# Reading a Mixed Surface: A Nanobody Against 8-oxo-dGTP Diphosphatase

Some protein surfaces ask a binder for two kinds of chemistry at once. On this one, greasy side chains and prolines sit among acidic residues, with an arginine close by and stretches of exposed backbone at the edge. A binder must cover the nonpolar patches without stranding the charges beside them.

The target is 8-oxo-dGTP diphosphatase from Magnetococcaceae, an enzyme of a family that clears oxidized nucleotides; the sequence shown may be only one of its domains. The binder is a nanobody, a single antibody domain that reaches its target mainly through three loops, CDR1 to CDR3. Nothing here was tested at the bench: structures and binding effects alike are a model's predictions.

Target sequence: MSAGGAGKPLLLVSAALIEDAAGRVLLTQRKPRAHLPLCWEFPGGKVEAGETPEAALMREMREEVGIEIADLKPWRFVSHDYATFHLLMPLFSCRIASGEPQALDVHAVAWFERDQLRALDWPPADEPLLEALLAQ

Starting binder sequence: DVQLVESGGGVVQPGGSLRLSCVASGYAFSLLQMGWYRQAPGKEREKVAHIFRLGGTYYADSAKGRFTISRDESKNTVYLQMNSLRPEDTAAYYCRARSSYDGETYWGQGTLVTVSS

Computed backbone of the complex, before any changes:
């Protein structure tokens, strides 16, 4: 082990697939100065020590978007290699139990029709999830 | 780092065609999301077309039916085939890449397309 480390950390992120009755998909936009700035992505965040991926997702939805979610069901996951970390990201389908989405700690939040999704700027890691969603 | 070199711009009559090329280097091409943007004088840069790493495509409404984006992995090149060109297509066209490895966005220097009316 050197002072700069021998390998890159594993980052565990939980993310949500939230659809409304019309089949629109809820996405959040990353902040202008973040990694992958201004990309639209499935809402979510880092799993912290002592959390399950589900608990982390519920916490992140409250903190970033101001909603309570329920009925979390594993749907897909992504394993993606970035330069400084390796991402493992479970995606859970779920519903909004209460609250209206607000951009509390993200640049924006919005609902999108399925035919609008490819127009957006997506993180590379989310591409397989986007294609799986569109193949339904 | 990714280096992008566009070519294929020029002057063309309305109804004509051009094919833009963008050669990428410095990264494995299969790790790049690729797209074409354009900027007319006095206007903001706008997305024209995008091709995802997995092959999905997007076209702006102004481009649908007339423009085709494609990628050739063997040549590390993305193309924009532009048919039925109109004066409003006059702009500088920029190749854009986003690396799936570093997450960074890279731009080419642009190639000018002029459609005379």
């Amino acid at each position: 082990m050197s002072a700069g480390g021998a390998g890159k950390p594993l980052l565990l992120v939980s993310a949500a697939l939230i659809e409304d009755a019309a089949g629109r998909v809820l996405l959040t936009q990353r902040k202008p100065r973040a990694h992958l700035p201004l990309c639209w992505e499935f809402p979510g965040g880092k799993v912290e020590a002592g959390e399950t991926p589900e608990a982390a997702l519920m916490r992140e939805m409250r903190e970033e978007v101001g909603i309570e979610i329920a009925d979390l069901k594993p749907w897909r996951f992504v394993s993606h290699d970035y330069a400084t970390f390796h991402l493992l990201m479970p995606l859970f389908s779920c519903r909004i139990a209460s609250g209206e989405p607000q951009a509390l700690d993200v640049h924006a939040v919005a609902w999108f029709e399925r035919d609008q999704l490819r127009a957006l700027d997506w993180p590379p890691a989310d591409e397989p999830l986007l294609e799986a969603l569109l193949a339904q | 780092d990714v280096q992008l070199v566009e070519s294929g711009g020029g002057v063309v009559q309305p109804g004509g065609s051009l094919r833009l090329s963008c050669v990428a280097s410095g990264y494995a091409f299969s790790l790049l999301q690729m797209g074409w943007y354009r900027q007319a004088p006095g206007k903001e840069r706008e997305k024209v077309a995008h091709i995802f790493r997995l092959g999905g495509t997007y076209y702006a409404d102004s481009a649908k039916g007339r423009f085709t984006i494609s990628r050739d992995e063997s040549k590390n090149t993305v193309y924009l085939q532009m048919n039925s060109l109109r004066p409003e297509d006059t702009a500088a066209y920029y190749c854009r890449a986003r690396s799936s490895y570093d997450g960074e966005t890279y731009w080419g220097q642009g190639t000018l397309v002029t459609v005379s009316s």

Numbering is sequential along each chain. In the starting model, binder CDR2 lay along the target's R118–E131 region. There F52 packed on R118, W122, E127 and L130, while R53 formed a salt bridge with E127. In CDR3, R96 and R98 both paired with target D121, and the backbones of S100 and D102 hydrogen-bonded to H80 and H35. From CDR1, Q33 bonded to E127 and to the backbone of W122. This design was the first lead.

## F52N/T57S

Both substitutions fell in CDR2. F52 had packed broadly on target R118, W122, E127 and L130, whereas T57 only skirted R118. The model suggests that F52N/T57S leaves affinity for the target higher than before, and the candidate became the current lead. N52 kept contact with E127 and gained a hydrogen bond to E131; S57 stayed at the margin. Binder H50 also picked up contacts with R118 and A119. An uncharged polar group plausibly suits the acidic pair, but the two substitutions were not separated.

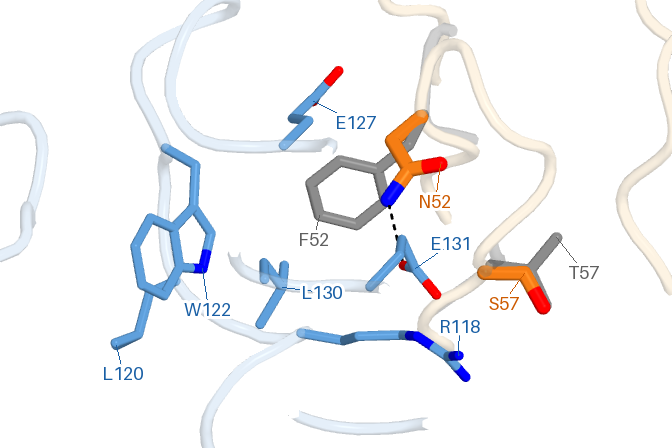
F52N/T57S near target residues R118, L120, W122, E127, L130 and E131, with old side chains gray, new ones orange and the target's residues blue. The close-ups each come from a single predicted structure, whose polar contacts are dashed; some don't hold up in repeat predictions, and the text doesn't count them.

## S100A

S100, in CDR3, bonded through its backbone to target H80 and packed on P124. Now, when it comes to S100A, binding to the target is predicted to get better, so A100 was carried forward. Both contacts survived unchanged. The serine hydroxyl had made no listed bond to the target, so the likely benefit is a less polar surface against proline.

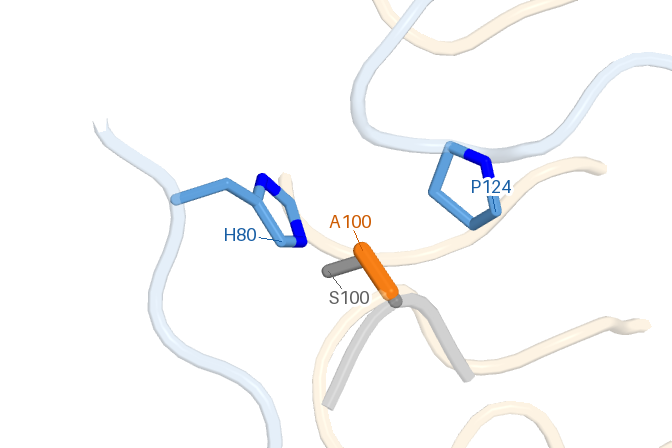
S100A beside target residues H80 and P124.

## S99F

Next door in CDR3, S99 came only marginally near target P124. Against the target, the S99F form is predicted to perform far worse than the running best, and S99 was retained. The model could not place F99 reliably, so the contacts offer no explanation.

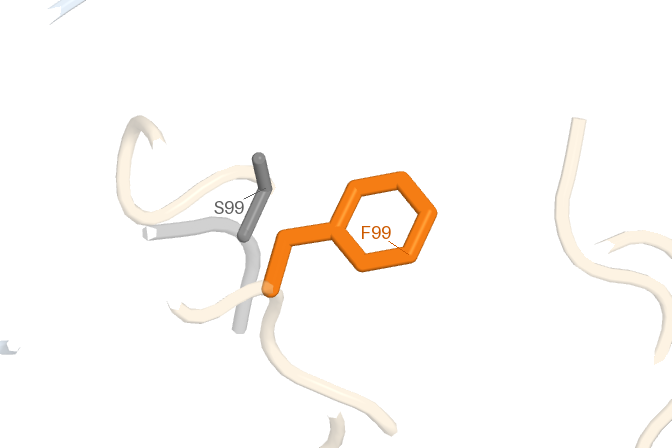
S99F in CDR3, with no target residue close enough to be drawn.

## N52D

The asparagine at position 52 of the lead packed on target E127 and hydrogen-bonded to E131. The N52D variant of the binder is predicted to lose affinity, and N52 stayed. D52 still packed on E127, but its negative charge now lay close to both glutamates, and L54 lost its packing on E127 and P128. Repulsion between like charges is the probable cause.

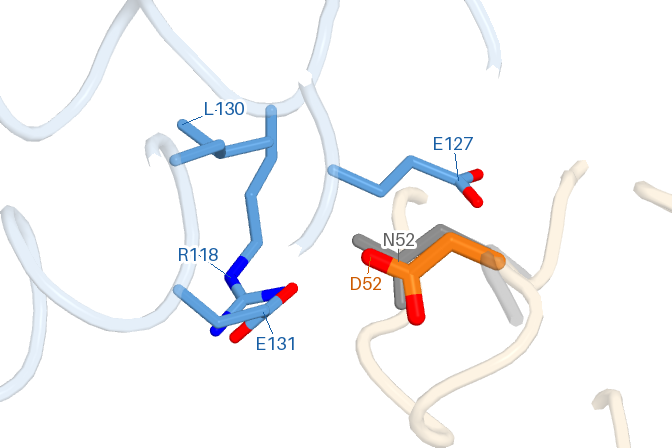
N52D near target residues R118, E127, L130 and E131.

## N52F/R53I

This candidate restored the original phenylalanine at 52 and replaced its neighbor. N52 touched E127 and E131; R53 formed a salt bridge with E127 and bonded to the backbone of P124. I'd call N52F/R53I a predicted winner for binding the target, and it became the current lead. F52 regained its packing on R118, W122, E127 and L130. I53 gave up the salt bridge but kept a backbone hydrogen bond to E127 and packed on it. Elsewhere, K47 took over the salt bridge to D121 from R98. The broad nonpolar contact of F52 may have outweighed the lost charge pairing, though the pair was tested only together.

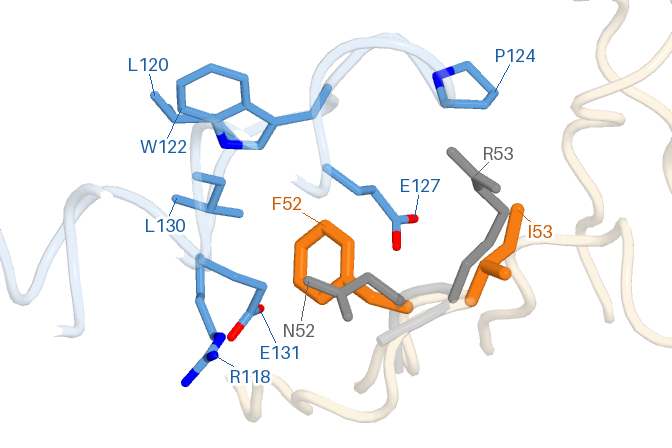
N52F/R53I near target residues R118, L120, W122, P124, E127, L130 and E131.

## R98M/E104R

In the lead, CDR3 residue R98 packed on target L36, C39 and P124, while E104 grazed H35. Entry for the R98M/E104R variant of this binder. Predicted verdict: equivalent binder. The lead was unchanged. M98 held C39 and P124 but not L36, and R104 made no lasting contact. Methionine is long and nonpolar enough to replace most of the packing of arginine.

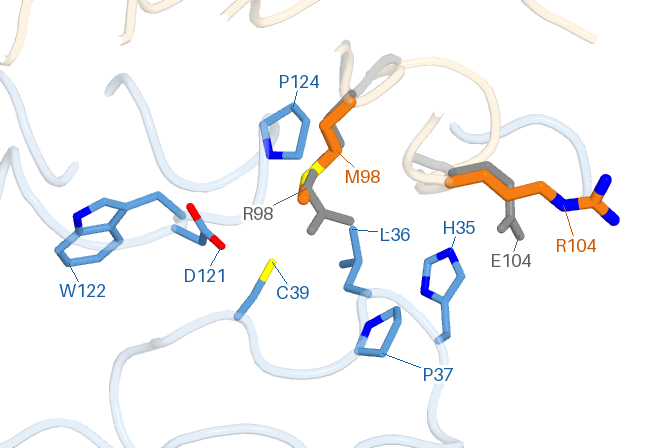
R98M/E104R near target residues H35, L36, P37, C39, D121, W122 and P124.

## R96L/S99E

R96 in CDR3 formed a salt bridge with target D121; S99 sat at the edge of P124. The model suggests that R96L/S99E leaves affinity for the target far lower than before, and neither substitution was kept. L96 had no stable partner on the target, E99 remained peripheral, and Y101 lost its backbone bond to A83. An uncharged leucine cannot replace the ion pair, which probably contributed, although the effect of S99E was not isolated.

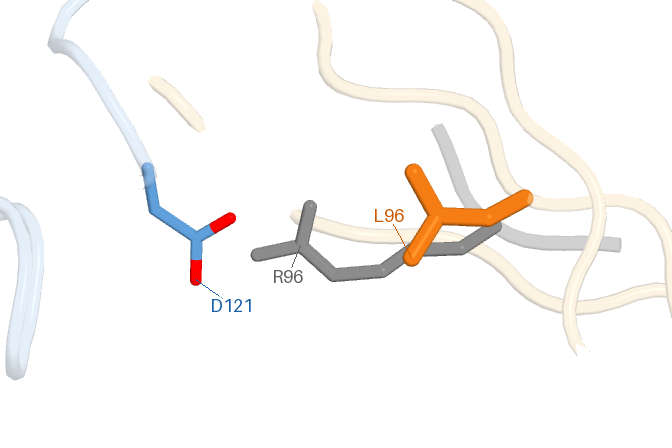
R96L, from the R96L/S99E candidate, beside target residue D121.

## R98M

Here the methionine was tried alone, in place of an arginine that packed on target L36, C39 and P124. Now, when it comes to R98M, binding to the target is predicted to stay where it was, so R98 remained. M98 packed on the same three residues. This fits the idea that length and flexibility matter here more than charge.

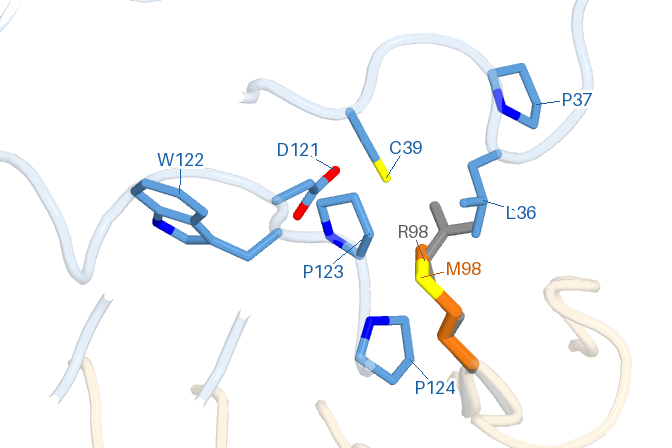
R98M near target residues L36, P37, C39, D121, W122, P123 and P124.

## S99F/E104R

Both CDR3 residues were peripheral in the lead: S99 near target P124, E104 near H35. Against the target, the S99F/E104R form is predicted to perform on a par with the running best, which was kept. Neither new side chain settled on the target. Around them, R98 regained its salt bridge with D121 as K47 lost its own. Why F99 was tolerated here, but not when tried alone in an earlier lead, is not clear from the contacts.

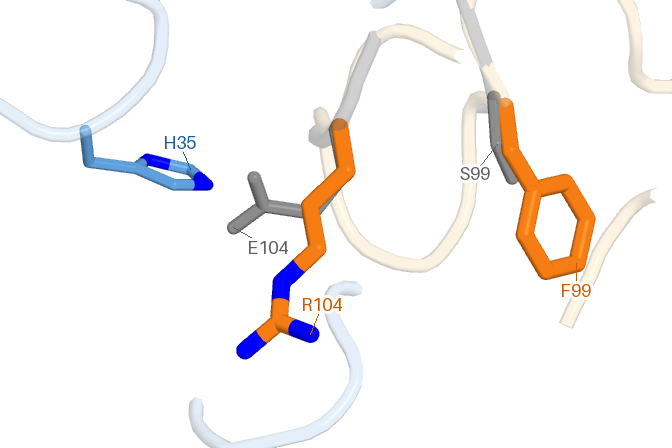
S99F/E104R near target residue H35.

## R98Y

Position 98 was then given an aromatic ring in place of the arginine that packed on L36, C39 and P124. The R98Y variant of the binder is predicted to lose a great deal of affinity, and it was set aside. Y98 still packed on C39 and P124, but contact with L36 went, as did Q33's packing on P124 and D102's backbone bond to H35. A rigid, bulky ring probably fits less easily than a flexible chain.

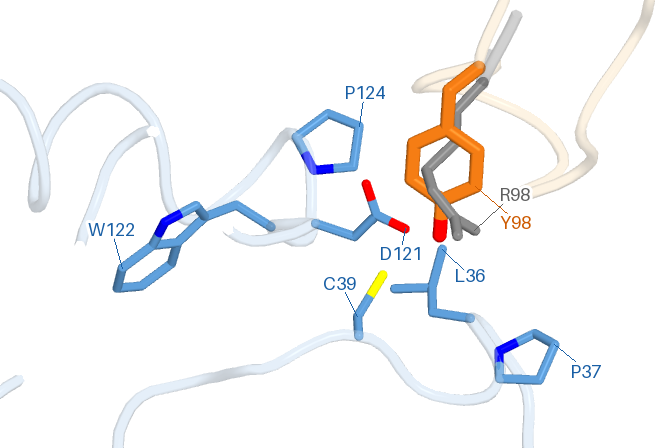
R98Y near target residues L36, P37, C39, D121, W122 and P124.

## S57T/S99F

S57T restored the starting residue in CDR2, at the fringe of target R118; S99F again changed the CDR3 position near P124. I'd call S57T/S99F neutral for binding the target, as predicted, and the lead stood. T57 and F99 both stayed peripheral. With so little contact before or after, a small effect is unsurprising, though it remains a joint result.

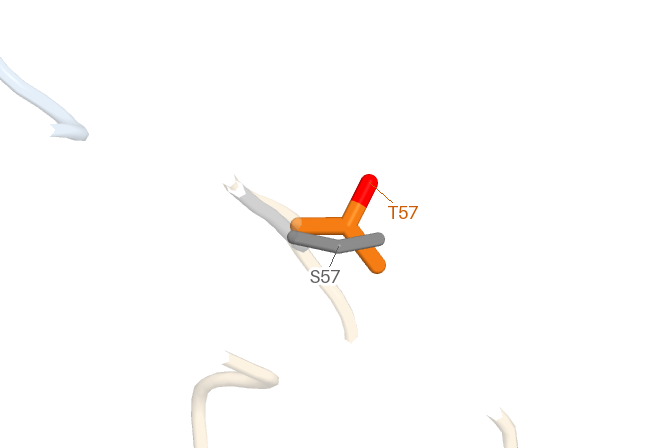
S57T, from the S57T/S99F candidate, with no target residue close enough to be drawn.

## Y101I/G103P

In CDR3, Y101 packed on target A83 and shared a backbone hydrogen bond with it; G103 lay loosely near H35, L36 and Y82. Entry for the Y101I/G103P variant of this binder. Predicted verdict: severely impaired binder. The lead was retained. I101 kept both contacts, and P103 even packed on its three neighbors. However, D102, between them, lost its backbone bond to H35, which may be part of the cost.

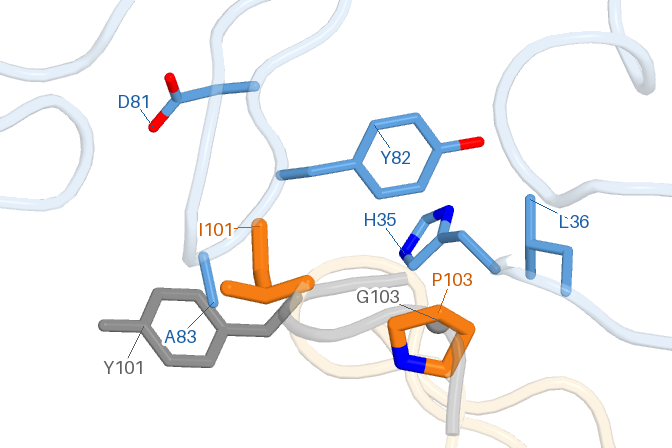
Y101I/G103P near target residues H35, L36, D81, Y82 and A83.

## Y58S/G103P

Y58, in CDR2, packed on target R118 and A119, and G103 again lay near H35, L36 and Y82. The model suggests that Y58S/G103P leaves affinity for the target far lower than before, and the lead did not change. Neither new residue could be positioned with confidence. Serine is too small to cover what tyrosine covered, but the share due to each substitution is unknown.

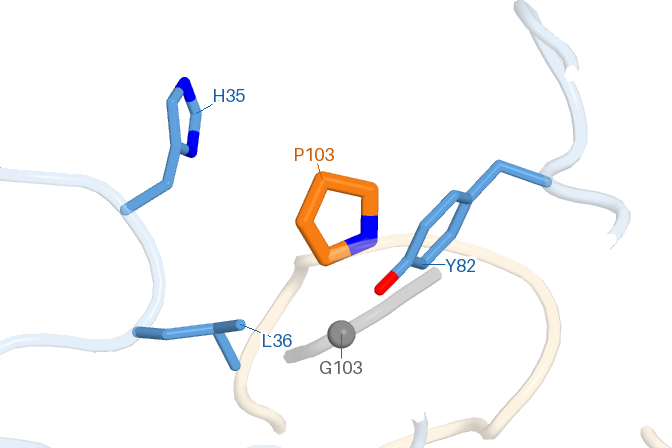
G103P, from the Y58S/G103P candidate, near target residues H35, L36 and Y82.

## I53H/G56Q

In CDR2, I53 packed on target E127 and bonded to it through its backbone, while G56 was only just within reach of R118. Now, when it comes to I53H/G56Q, binding to the target is predicted to get much worse, and both original residues stayed. Yet H53 kept those contacts and added a side-chain hydrogen bond to E127, and Q56 packed on R118 and E131. L54 lost E131 and R98 lost C39, but the contacts do not convincingly explain so large a drop.

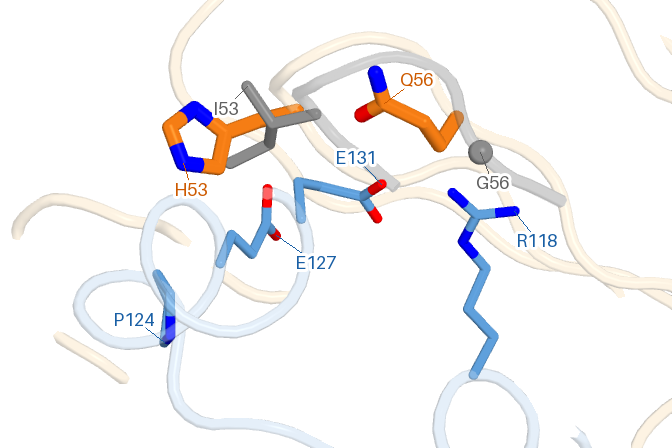
I53H/G56Q near target residues R118, P124, E127 and E131.

## A100P/D102E

A100 bonded through its backbone to target H80 and packed on P124; D102 made a backbone bond to H35. Against the target, the A100P/D102E form is predicted to perform far worse than the running best, which was kept. P100 preserved both contacts, but E102 only brushed H35 and A83. The lost backbone bond is the likeliest visible reason.

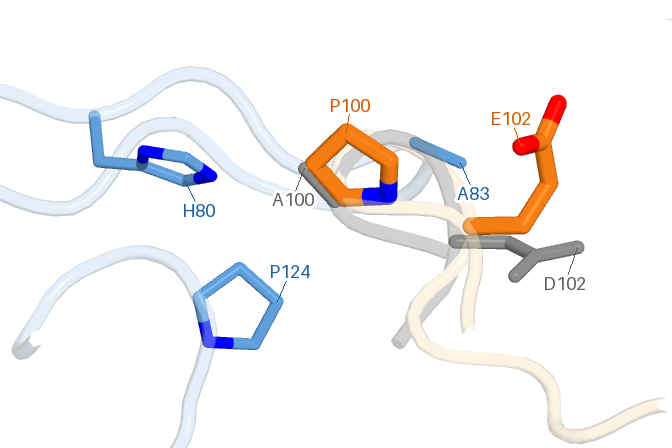
A100P/D102E near target residues H80, A83 and P124.

## R98G/A100V

This CDR3 pair replaced R98, packed on target L36, C39 and P124, and A100, which touched H80 and P124. The R98G/A100V variant of the binder is predicted to lose affinity heavily, and it was not adopted. The model had no trustworthy position for either residue. Glycine has no side chain with which to pack, a probable part of the loss.

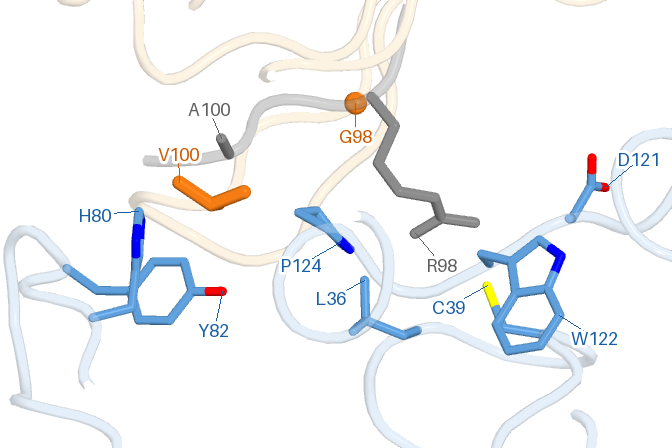
R98G/A100V near target residues L36, C39, H80, Y82, D121, W122 and P124.

## Q33R/F52I

Q33, in CDR1, packed on target P124 and bonded to E127 and the backbone of W122; F52 spanned R118, W122, E127 and L130. I'd call Q33R/F52I a clear loser for binding the target, by prediction, and the lead held. Neither replacement was placed reliably. Isoleucine lacks the broad aromatic face of phenylalanine, but the contribution of Q33R cannot be separated.

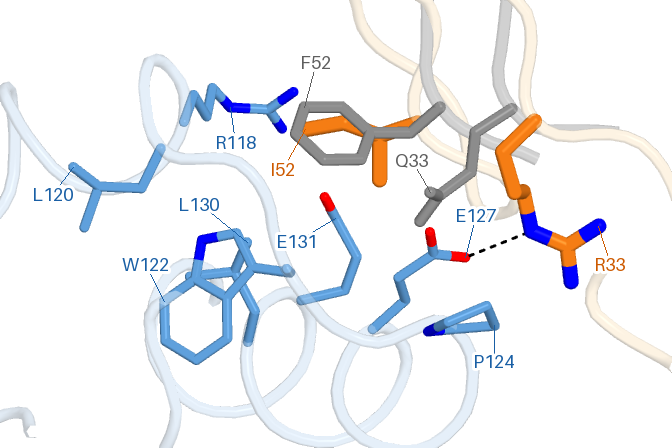
Q33R/F52I near target residues R118, L120, W122, P124, E127, L130 and E131.

## The final design

The best design overall was the N52F/R53I lead. Relative to the start it carries R53I, T57S and S100A, with F52 restored, and its predicted affinity is far higher.

Final binder sequence: DVQLVESGGGVVQPGGSLRLSCVASGYAFSLLQMGWYRQAPGKEREKVAHIFILGGSYYADSAKGRFTISRDESKNTVYLQMNSLRPEDTAAYYCRARSAYDGETYWGQGTLVTVSS

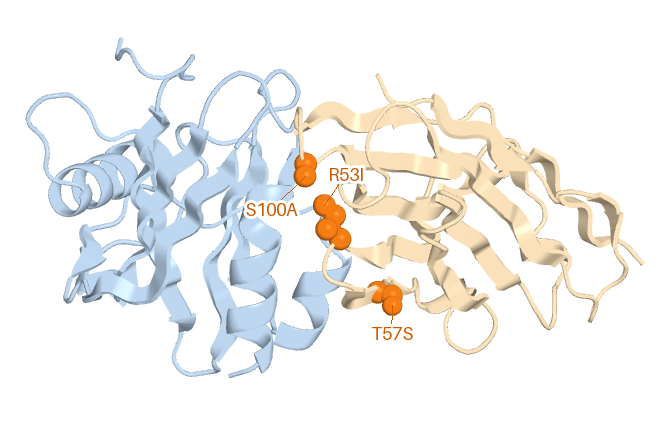
The whole final complex, with the target pale blue, the binder pale orange and the side chains that differ from the start shown as orange spheres.

## What this target wants from a binder

The predictions favor a CDR2 that covers the R118–E131 region with nonpolar surface. At 52, phenylalanine offers the widest contact; neutral asparagine was serviceable in an earlier lead, but aspartate, tested alone, suffered beside E127 and E131. Isoleucine at 53 belongs to the best design, though its own share is unproven. Y58 and, in CDR1, Q33 are best kept, since the candidates that changed them fared badly, albeit with partners.

In CDR3, the predictions favor arginine at 96 to pair with D121, and a long, flexible side chain at 98: arginine and methionine performed alike, while tyrosine did not. Position 100 wants to be small, with alanine preferred to serine; proline and valine appeared only in failing pairs. D102 deserves protection, because every candidate that lost its backbone bond to H35 fell far behind. Glycine at 103 also looks safer than proline, on joint evidence.

The things to avoid are added negative charge near E127 and E131, a bulky ring at 98, and changes that disturb the CDR3 backbone contacts. Position 99 remains unsettled: phenylalanine there was harmful alone in one lead and harmless in two pairs in a later one.